# Mutating an antibody against a barrier-to-autointegration factor-like protein

The target was a barrier-to-autointegration factor-like protein from a protostome animal. Its binding site was a mostly helical surface, with a cluster of glutamates beside a cluster of arginines. All structures and binding effects described here were predicted by computation, and none was measured.

Target sequence: MSTTSQKRRNFVSEPMGNKHVSTLPGIGEALGERLERRGYDKASKLLGEFLVHNKDKTLFTETLQKNCGANRKQASDCYDALKDWSDAFL

Starting antibody Fv: VH: EVQLVQSGAEVKKPGESLKISCKGSGYDFYKYSTAWVRQMPGKGLEWMGMIELDLDVTRYSPSFQGQVTISADKSITTAYLQWSSLKASDTAMYYCARHDTEKLRGLDYWGQGTLVTVSS VL: DIVMTQTPLSSPVTLGQPASISCRSSQSLVKYNGKNRLSWLQQRPGQPPRLLIYKASNRFSGVPDRFSGSGAGTDFTLKISRVEAEDVGVYYCMQDKQLPYTFGGGTKVEIK

Predicted structure:
Amino acid sequence: MSTTSQKRRNFVSEPMGNKHVSTLPGIGEALGERLERRGYDKASKLLGEFLVHNKDKTLFTETLQKNCGANRKQASDCYDALKDWSDAFL
Amino acid sequence: EVQLVQSGAEVKKPGESLKISCKGSGYDFYKYSTAWVRQMPGKGLEWMGMIELDLDVTRYSPSFQGQVTISADKSITTAYLQWSSLKASDTAMYYCARHDTEKLRGLDYWGQGTLVTVSS
Amino acid sequence: DIVMTQTPLSSPVTLGQPASISCRSSQSLVKYNGKNRLSWLQQRPGQPPRLLIYKASNRFSGVPDRFSGSGAGTDFTLKISRVEAEDVGVYYCMQDKQLPYTFGGGTKVEIK
């Protein structure tokens, strides 16, 4: 079982709170560091971007790639986790 | 064989402009940040700032904000440190160093240094 | 800004004996993931600095195992188990936990 699969399950199973941005699937230490320097230290701030883009996958993933250099898979994994969380809690 | 090669020593007068260079090779230049570090004669090291090429962002230590310009040319894998008007107090050794943005190992590779002497 | 304080300022050591250098930060260097963003650099006479230790205790590639780093939070130590002639120089700690990144004042290691 991949670490990303367990990471996604852990993230989507509970309220987001003040979790660090690197708790999101697709966001590891390196991407998390870059996001922090851009003002995105919390997962909730990326949820904000997700909502600002009206949950549009293309717009969100393009924004994430531009802001921290995430590849397509990393950005998609992050998007899918936010979508699942949003479906469950919002 | 990660290498950072800096431009040669400079002797300048106060009020003159200067642009020194740091050419990186042996790595993907745009994936790593390039930092500039000052060492005044007989003194320690001072982090001046860095350029994050993949994010197109330049960051300065407050002590150097507005005093120098950090830039880069990705096409020739070269970072620059630039003064519009040198002062005698700018006399120092200037190093460039690679900031490891992948494994977060700090300043892992360094250039040989560029000695800048500013005197009348 | 995080202030980095090194002691001693100078460490004269007999060849083959250990040396120990201390670095203290004004704030914790611990990141969200428990790792300490503290590096040790060596500057030999007339040379640029080179990385020895990163994240408090990890030896960089090509660094002899006589160099070791320890500590956490605000207190860090670099040890050289058996000082060799080539170890003469100035050692700096550096933090990259938060901007602006800062260095300690340096510790000169010399053979007495």

Antibody residues carry H: or L: for the heavy or light chain, and target residues have no prefix. Numbering is sequential along each chain.

In the starting model, H:Glu52 formed a salt bridge with the target's Arg37, while H:Asp54 and H:Glu102 paired with Arg34. Basic light-chain residues met Glu29, Glu33 and Glu36. Each mutant was compared with the working design, the best so far, and its mutations were kept only if computed binding went up.

## H:V57R/L:K31E/L:Y101K

Computed binding went down sharply with this mutant. L:Lys31 had formed salt bridges with Glu33 and Glu36, which a glutamate would be expected to repel. H:Val57 had grazed Arg38 and L:Tyr101 had grazed Glu33 and Arg37, so the other mutations put positive charge near arginines. No reliable pose emerged, leaving repulsion as an inference.

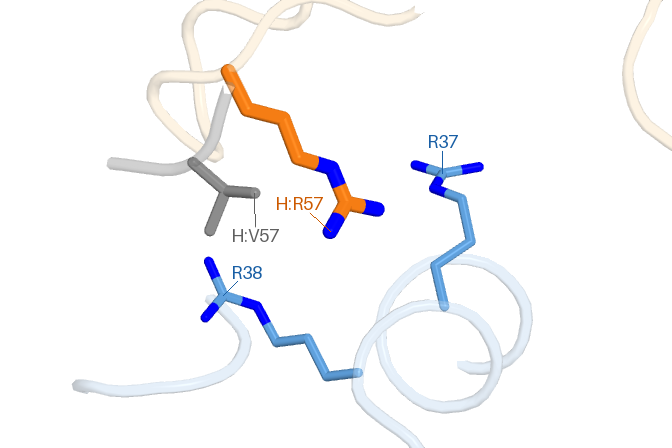
H:V57R near Arg37 and Arg38, with the old side chain gray, the new one orange and target residues blue. In every panel, a dashed line is a polar contact in that particular model; the text follows the consensus of the predictions, so the two can differ.

## H:L55Q/L:Y32L/L:N33H

This combination was predicted to diminish binding. H:Leu55 had rested against Arg34, Arg38, Asn67 and Cys68, L:Tyr32 had lain against His20 and Ser22, and L:Asn33 had hydrogen-bonded to Glu29. The mutant could not be placed with confidence, and any of the mutations could have been responsible.

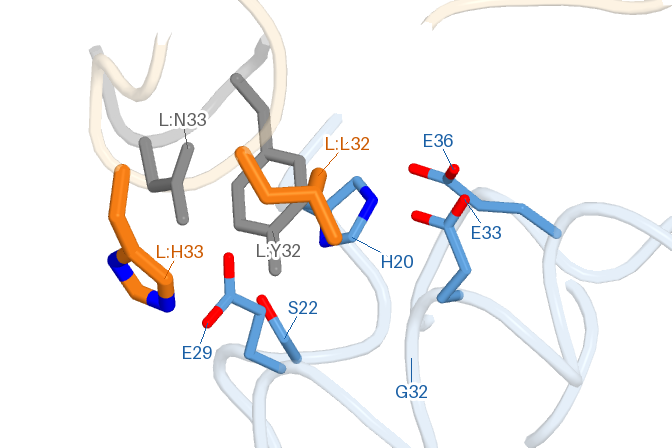
L:Y32L/L:N33H laid onto the earlier design's pose, near His20, Ser22 and Glu29.

## H:Y30A/L:Y32H

Computed binding stayed about level, and neither mutation was kept. Heavy position 30 had no lasting contact before or after. L:His32 preserved the tyrosine's packing against His20 and hydrogen-bonded to Ser22, suggesting that a smaller polar ring could serve here. Elsewhere, H:Glu52 gained a salt bridge with Arg38 and H:Leu55 lost its packing with Arg34.

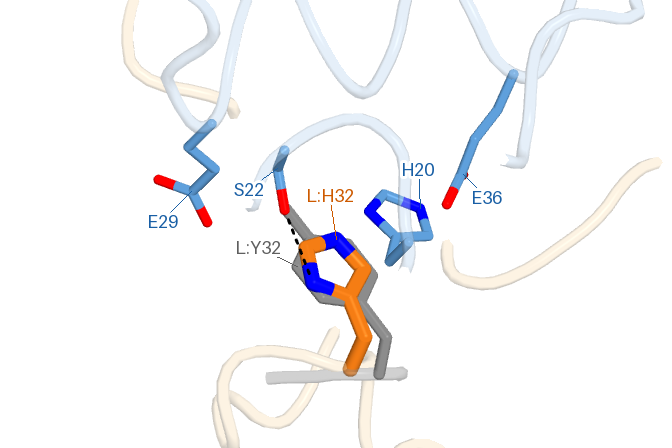
L:Y32H with His20, Ser22, Glu29 and Glu36.

## H:D54G/H:V57Y

This pair was predicted to boost binding and entered the working design. Glycine gave up the salt bridge from H:Asp54 to Arg34, but that arginine gained a salt bridge with H:Glu52 and a hydrogen bond with H:Thr101. Where valine had only brushed Arg38, H:Tyr57 packed against Arg37, and H:Arg59 no longer pressed its like charge against that residue.

Aromatic rings suit arginine's flat, charged end, so Arg37 plausibly acquired a better neighbor. Neither mutation was tested alone, however.

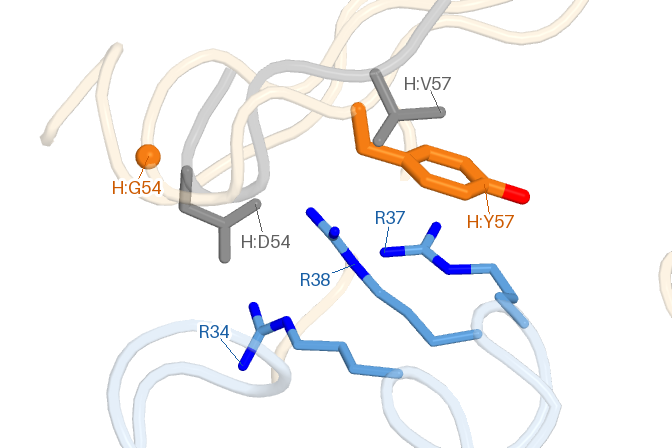
H:D54G/H:V57Y with Arg34, Arg37 and Arg38.

## H:S33N/H:L55H/H:T101H

These mutations sent computed binding far down. H:Leu55 had packed against Arg34 and Cys68, with a backbone hydrogen bond to Arg38. H:Thr101 had hydrogen-bonded to Arg34, and H:Ser33 had skimmed Arg37. Rigid histidine rings may have crowded Arg34, but there was no dependable pose to confirm it.

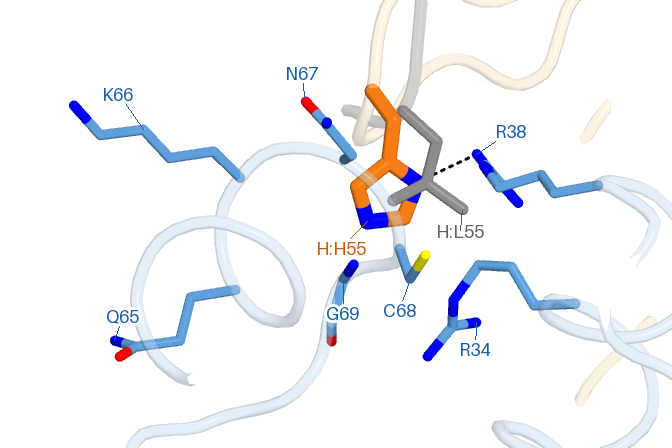
H:L55H near Arg34, Arg38, Asn67 and Cys68.

## H:D56L/H:Y57L

The paired leucines were predicted to diminish binding greatly. They removed the ring lying against Arg37 and an acid, H:Asp56, at the fringe of Arg38. The new contacts were uncertain, but leucine offers an arginine neither an aromatic face nor an opposite charge.

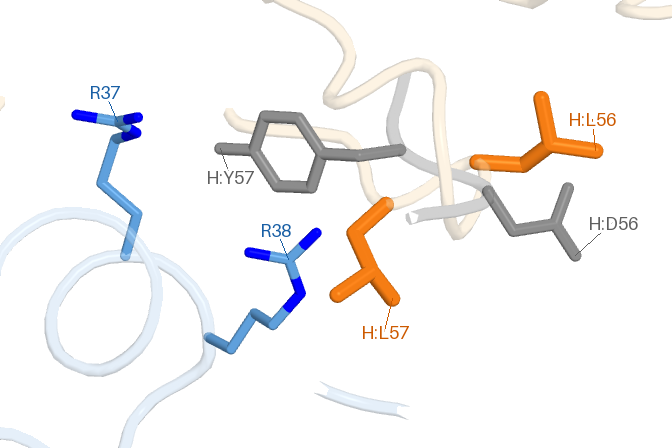
H:D56L/H:Y57L beside Arg37 and Arg38.

## H:Y57D/H:L104Y

Computed binding went down here. H:Asp57 traded the tyrosine's packing for a salt bridge with Arg37, and H:Tyr104 added Ala30 to the leucine's contacts with Glu29 and Glu33. However, H:Arg59 returned to Arg37, bringing its charge close to Arg38, and Glu29 lost its bonds to L:Asn33 and L:Lys35. Those indirect costs may have outweighed the local gains.

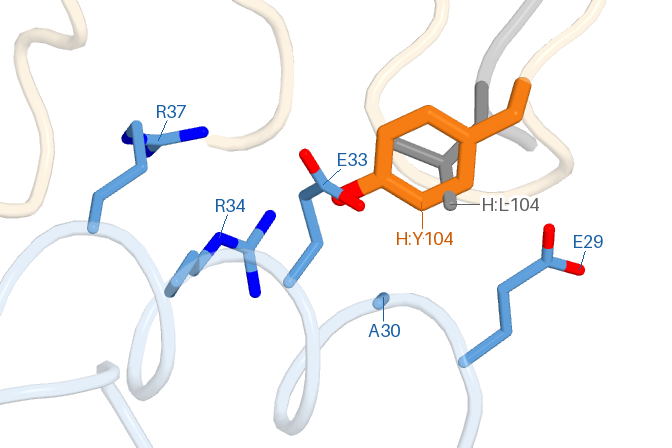
H:L104Y near Glu29, Ala30 and Glu33.

## H:D56L/H:Y57R/L:N33G

With this trio, computed binding went down steeply. It took away the acid near Arg38, replaced the ring against Arg37 with a positive charge, and removed the side chain that hydrogen-bonded to Glu29. Without a trustworthy pose, a charge mismatch with the arginines was only a plausible explanation.

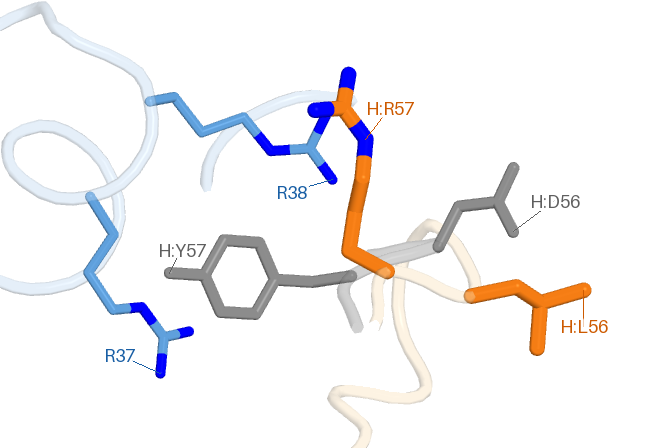
H:D56L/H:Y57R laid onto the earlier design's pose, beside Arg37 and Arg38.

## H:E52Q/H:T101G

These mutations were predicted to diminish binding. H:Glu52 had formed salt bridges with Arg34 and Arg37, whereas the similarly sized but neutral glutamine held no stable contact. H:Gly101 replaced the threonine's hydrogen bond to Arg34 with a backbone one. New hydrogen bonds from H:His99 and L:Tyr101 to Arg37 apparently did not make up for the lost charge, though the glycine may also have carried a cost.

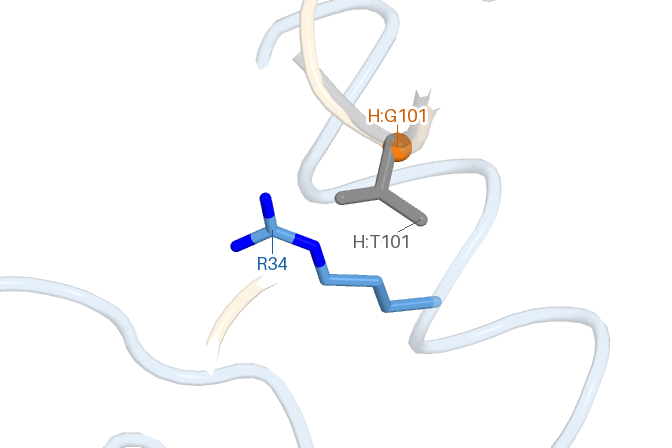
H:T101G next to Arg34.

## H:L55N/L:K31R

Computed binding went down by a wide margin. Asparagine put a polar amide where leucine had fitted against Arg34 and Cys68. Arginine kept the charge that L:Lys31 had presented to Glu33 and Glu36, but changed its shape. The leucine's loss seemed the likelier cause, although no convincing pose was available to check.

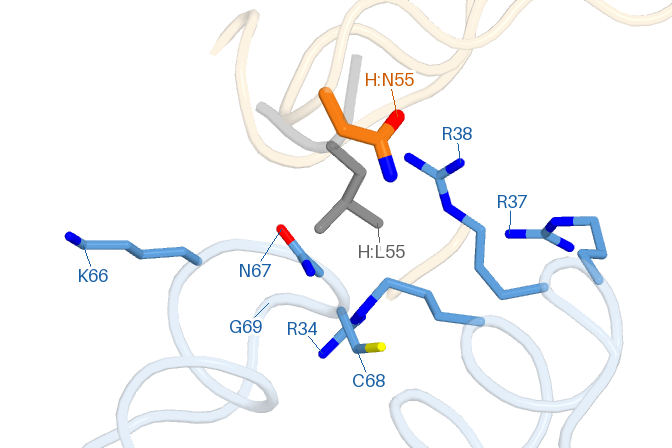
H:L55N among Arg34, Arg38, Asn67 and Cys68.

## H:D28A/H:L53P/L:Y32H

Computed binding went up, and all three mutations were carried forward. Where tyrosine had packed against His20 and Ser22, L:His32 both touched and hydrogen-bonded to His20. Heavy positions 28 and 53 made no persistent target contact in either form.

Because L:Y32H had also appeared in a mutant with little net effect, it could not simply take the credit. Proline may have steadied the CDR-H2 loop, something the contacts could not show.

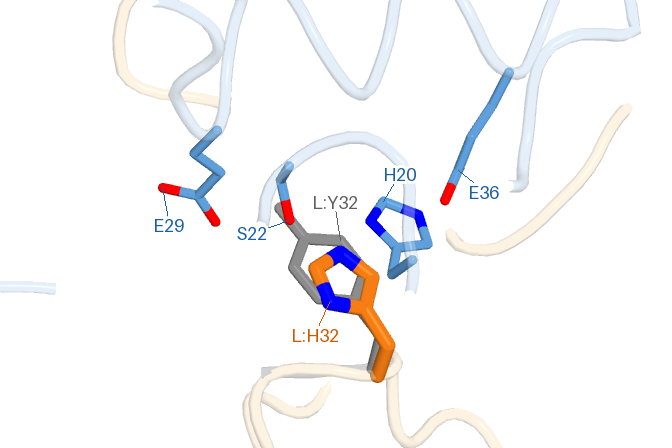
L:Y32H near His20, Ser22, Glu29 and Glu36.

## H:L104I/L:D96L

This pair was predicted to diminish binding severely. H:Leu104 had spanned Glu29 and Glu33, but isoleucine, which branches closer to the backbone, reached only Glu29. Light position 96 stayed in marginal contact with Glu33. Glu29 switched its salt bridge from L:Lys35 to L:Arg37, and H:Thr101 gained packing with Arg34. These modest shifts did not fully explain so large a drop.

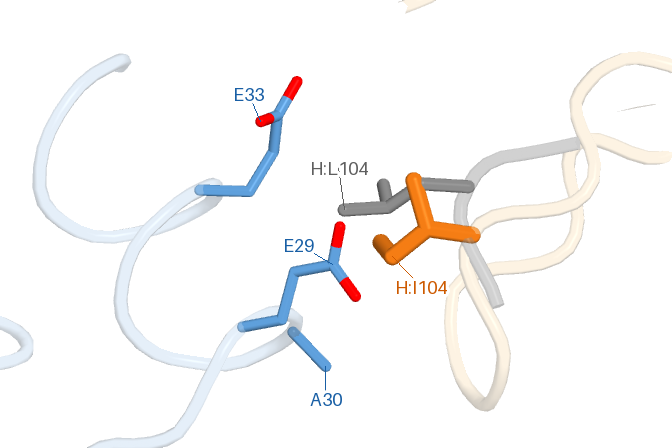
H:L104I with Glu29, Ala30 and Glu33.

## H:Y57S/L:N33Y

Computed binding went far down for this mutant. H:Ser57 lost the ring's contact with Arg37 and barely reached Arg38. L:Tyr33 exchanged the asparagine's hydrogen bond to Glu29 for one to the Ile27 backbone, and lay against Gly28 and Glu29. Hydrogen bonds also formed from H:Arg59 to the Arg37 backbone and from L:Tyr101 to Glu33, but evidently did not compensate.

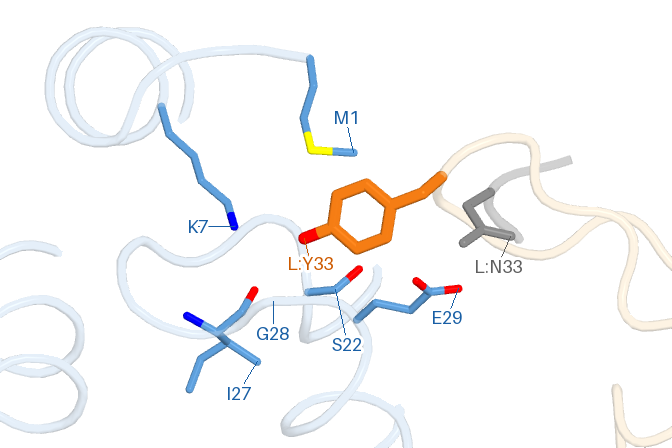
L:N33Y near Ile27, Gly28 and Glu29.

## H:Y57S/L:H32W

Together, these were predicted to diminish binding. Serine again gave up the packing with Arg37, whose backbone again bonded to H:Arg59. L:Trp32 covered His20, Ser22 and Glu29 but lacked the histidine's hydrogen bond to His20. Every mutant that replaced H:Tyr57 had fared worse, which suggested the ring mattered, although it was never changed alone.

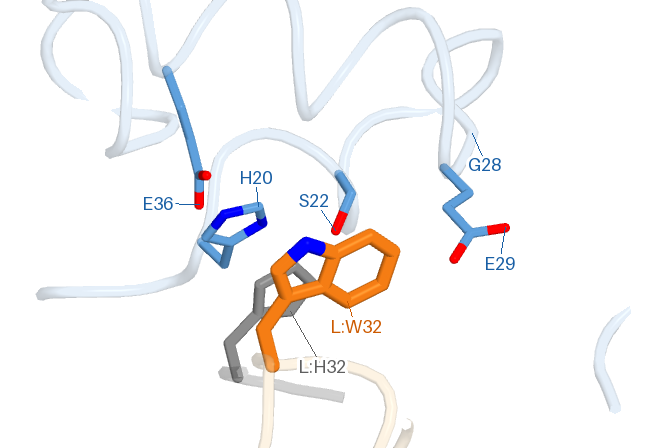
L:H32W near His20, Ser22 and Glu29.

## H:Y32L/H:H99V

These mutations were predicted to boost binding and joined the working design. Neither original residue had held a steady target contact; afterwards H:Leu32 still had none, and H:Val99 just brushed Arg37.

The clearer changes were in the light chain. L:His32 gained hydrogen bonds to Ser22 and Glu29, and L:Asn33 packed against Glu29, while L:Lys35 and L:Lys55 lost their salt bridges to it. The smaller side chains may have let the loops settle differently, but the contacts gave no direct explanation.

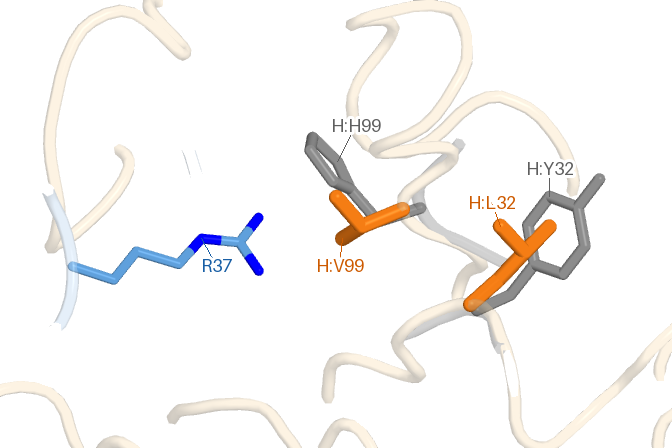
H:Y32L/H:H99V with Arg37.

## H:L55K/L:R37K

Computed binding went down heavily with these lysines. One placed a positive charge beside Arg34 and Arg38, where leucine had provided nonpolar packing. The other replaced L:Arg37, a salt-bridge partner of Glu33, with a shorter side chain. Repulsion and lost reach were both possible, but the pose was too uncertain to tell.

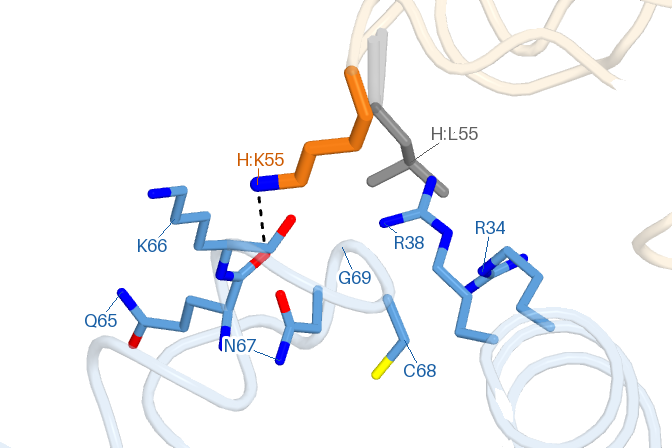
H:L55K near Arg34, Arg38, Lys66 and Cys68.

## The resulting design

The best design carried H:D28A/H:Y32L/H:L53P/H:D54G/H:V57Y/H:H99V/L:Y32H. Its computed binding was far above that of the start, and its interface was predicted with confidence.

Final sequence: VH: EVQLVQSGAEVKKPGESLKISCKGSGYAFYKLSTAWVRQMPGKGLEWMGMIEPGLDYTRYSPSFQGQVTISADKSITTAYLQWSSLKASDTAMYYCARVDTEKLRGLDYWGQGTLVTVSS VL: DIVMTQTPLSSPVTLGQPASISCRSSQSLVKHNGKNRLSWLQQRPGQPPRLLIYKASNRFSGVPDRFSGSGAGTDFTLKISRVEAEDVGVYYCMQDKQLPYTFGGGTKVEIK

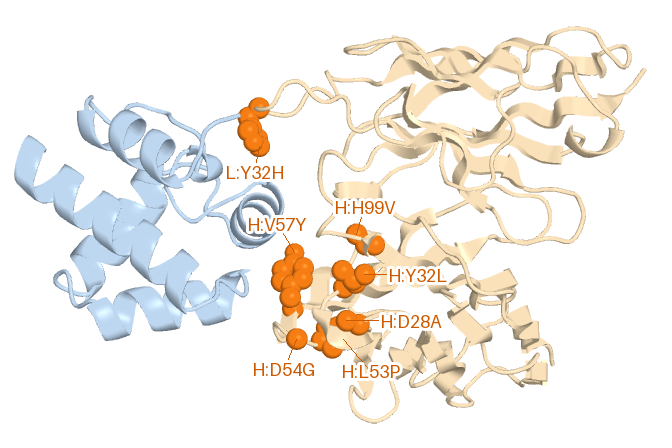
The whole final complex, with the target pale blue, the antibody pale orange and side chains that differ from the start as orange spheres.

## What this target wants from a binder

At the target's Arg34, Arg37 and Arg38, the predictions favored acids combined with nonpolar packing. H:Glu52 and H:Glu102 supplied the salt bridges, H:Tyr57 offered an aromatic face, H:Met50 and L:Leu99 lay against Arg37, and H:Leu55 fitted against Arg34 and Cys68. H:Thr101 added a small hydrogen-bonding side chain.

At the glutamates, they favored basic L:Lys31 and L:Arg37 opposite Glu36 and Glu33, with H:Leu104 across Glu29 and Glu33 and the compact L:Asn33 beside Glu29. A polar ring at light position 32 suited His20 and Ser22.

The predictions argued against adding positive charge near the arginines or negative charge at light position 31. They also disfavored polar residues at heavy position 55, neutralizing H:Glu52 and removing the ring of H:Tyr57. Because the mutations came in groups, each of these preferences remained an inference.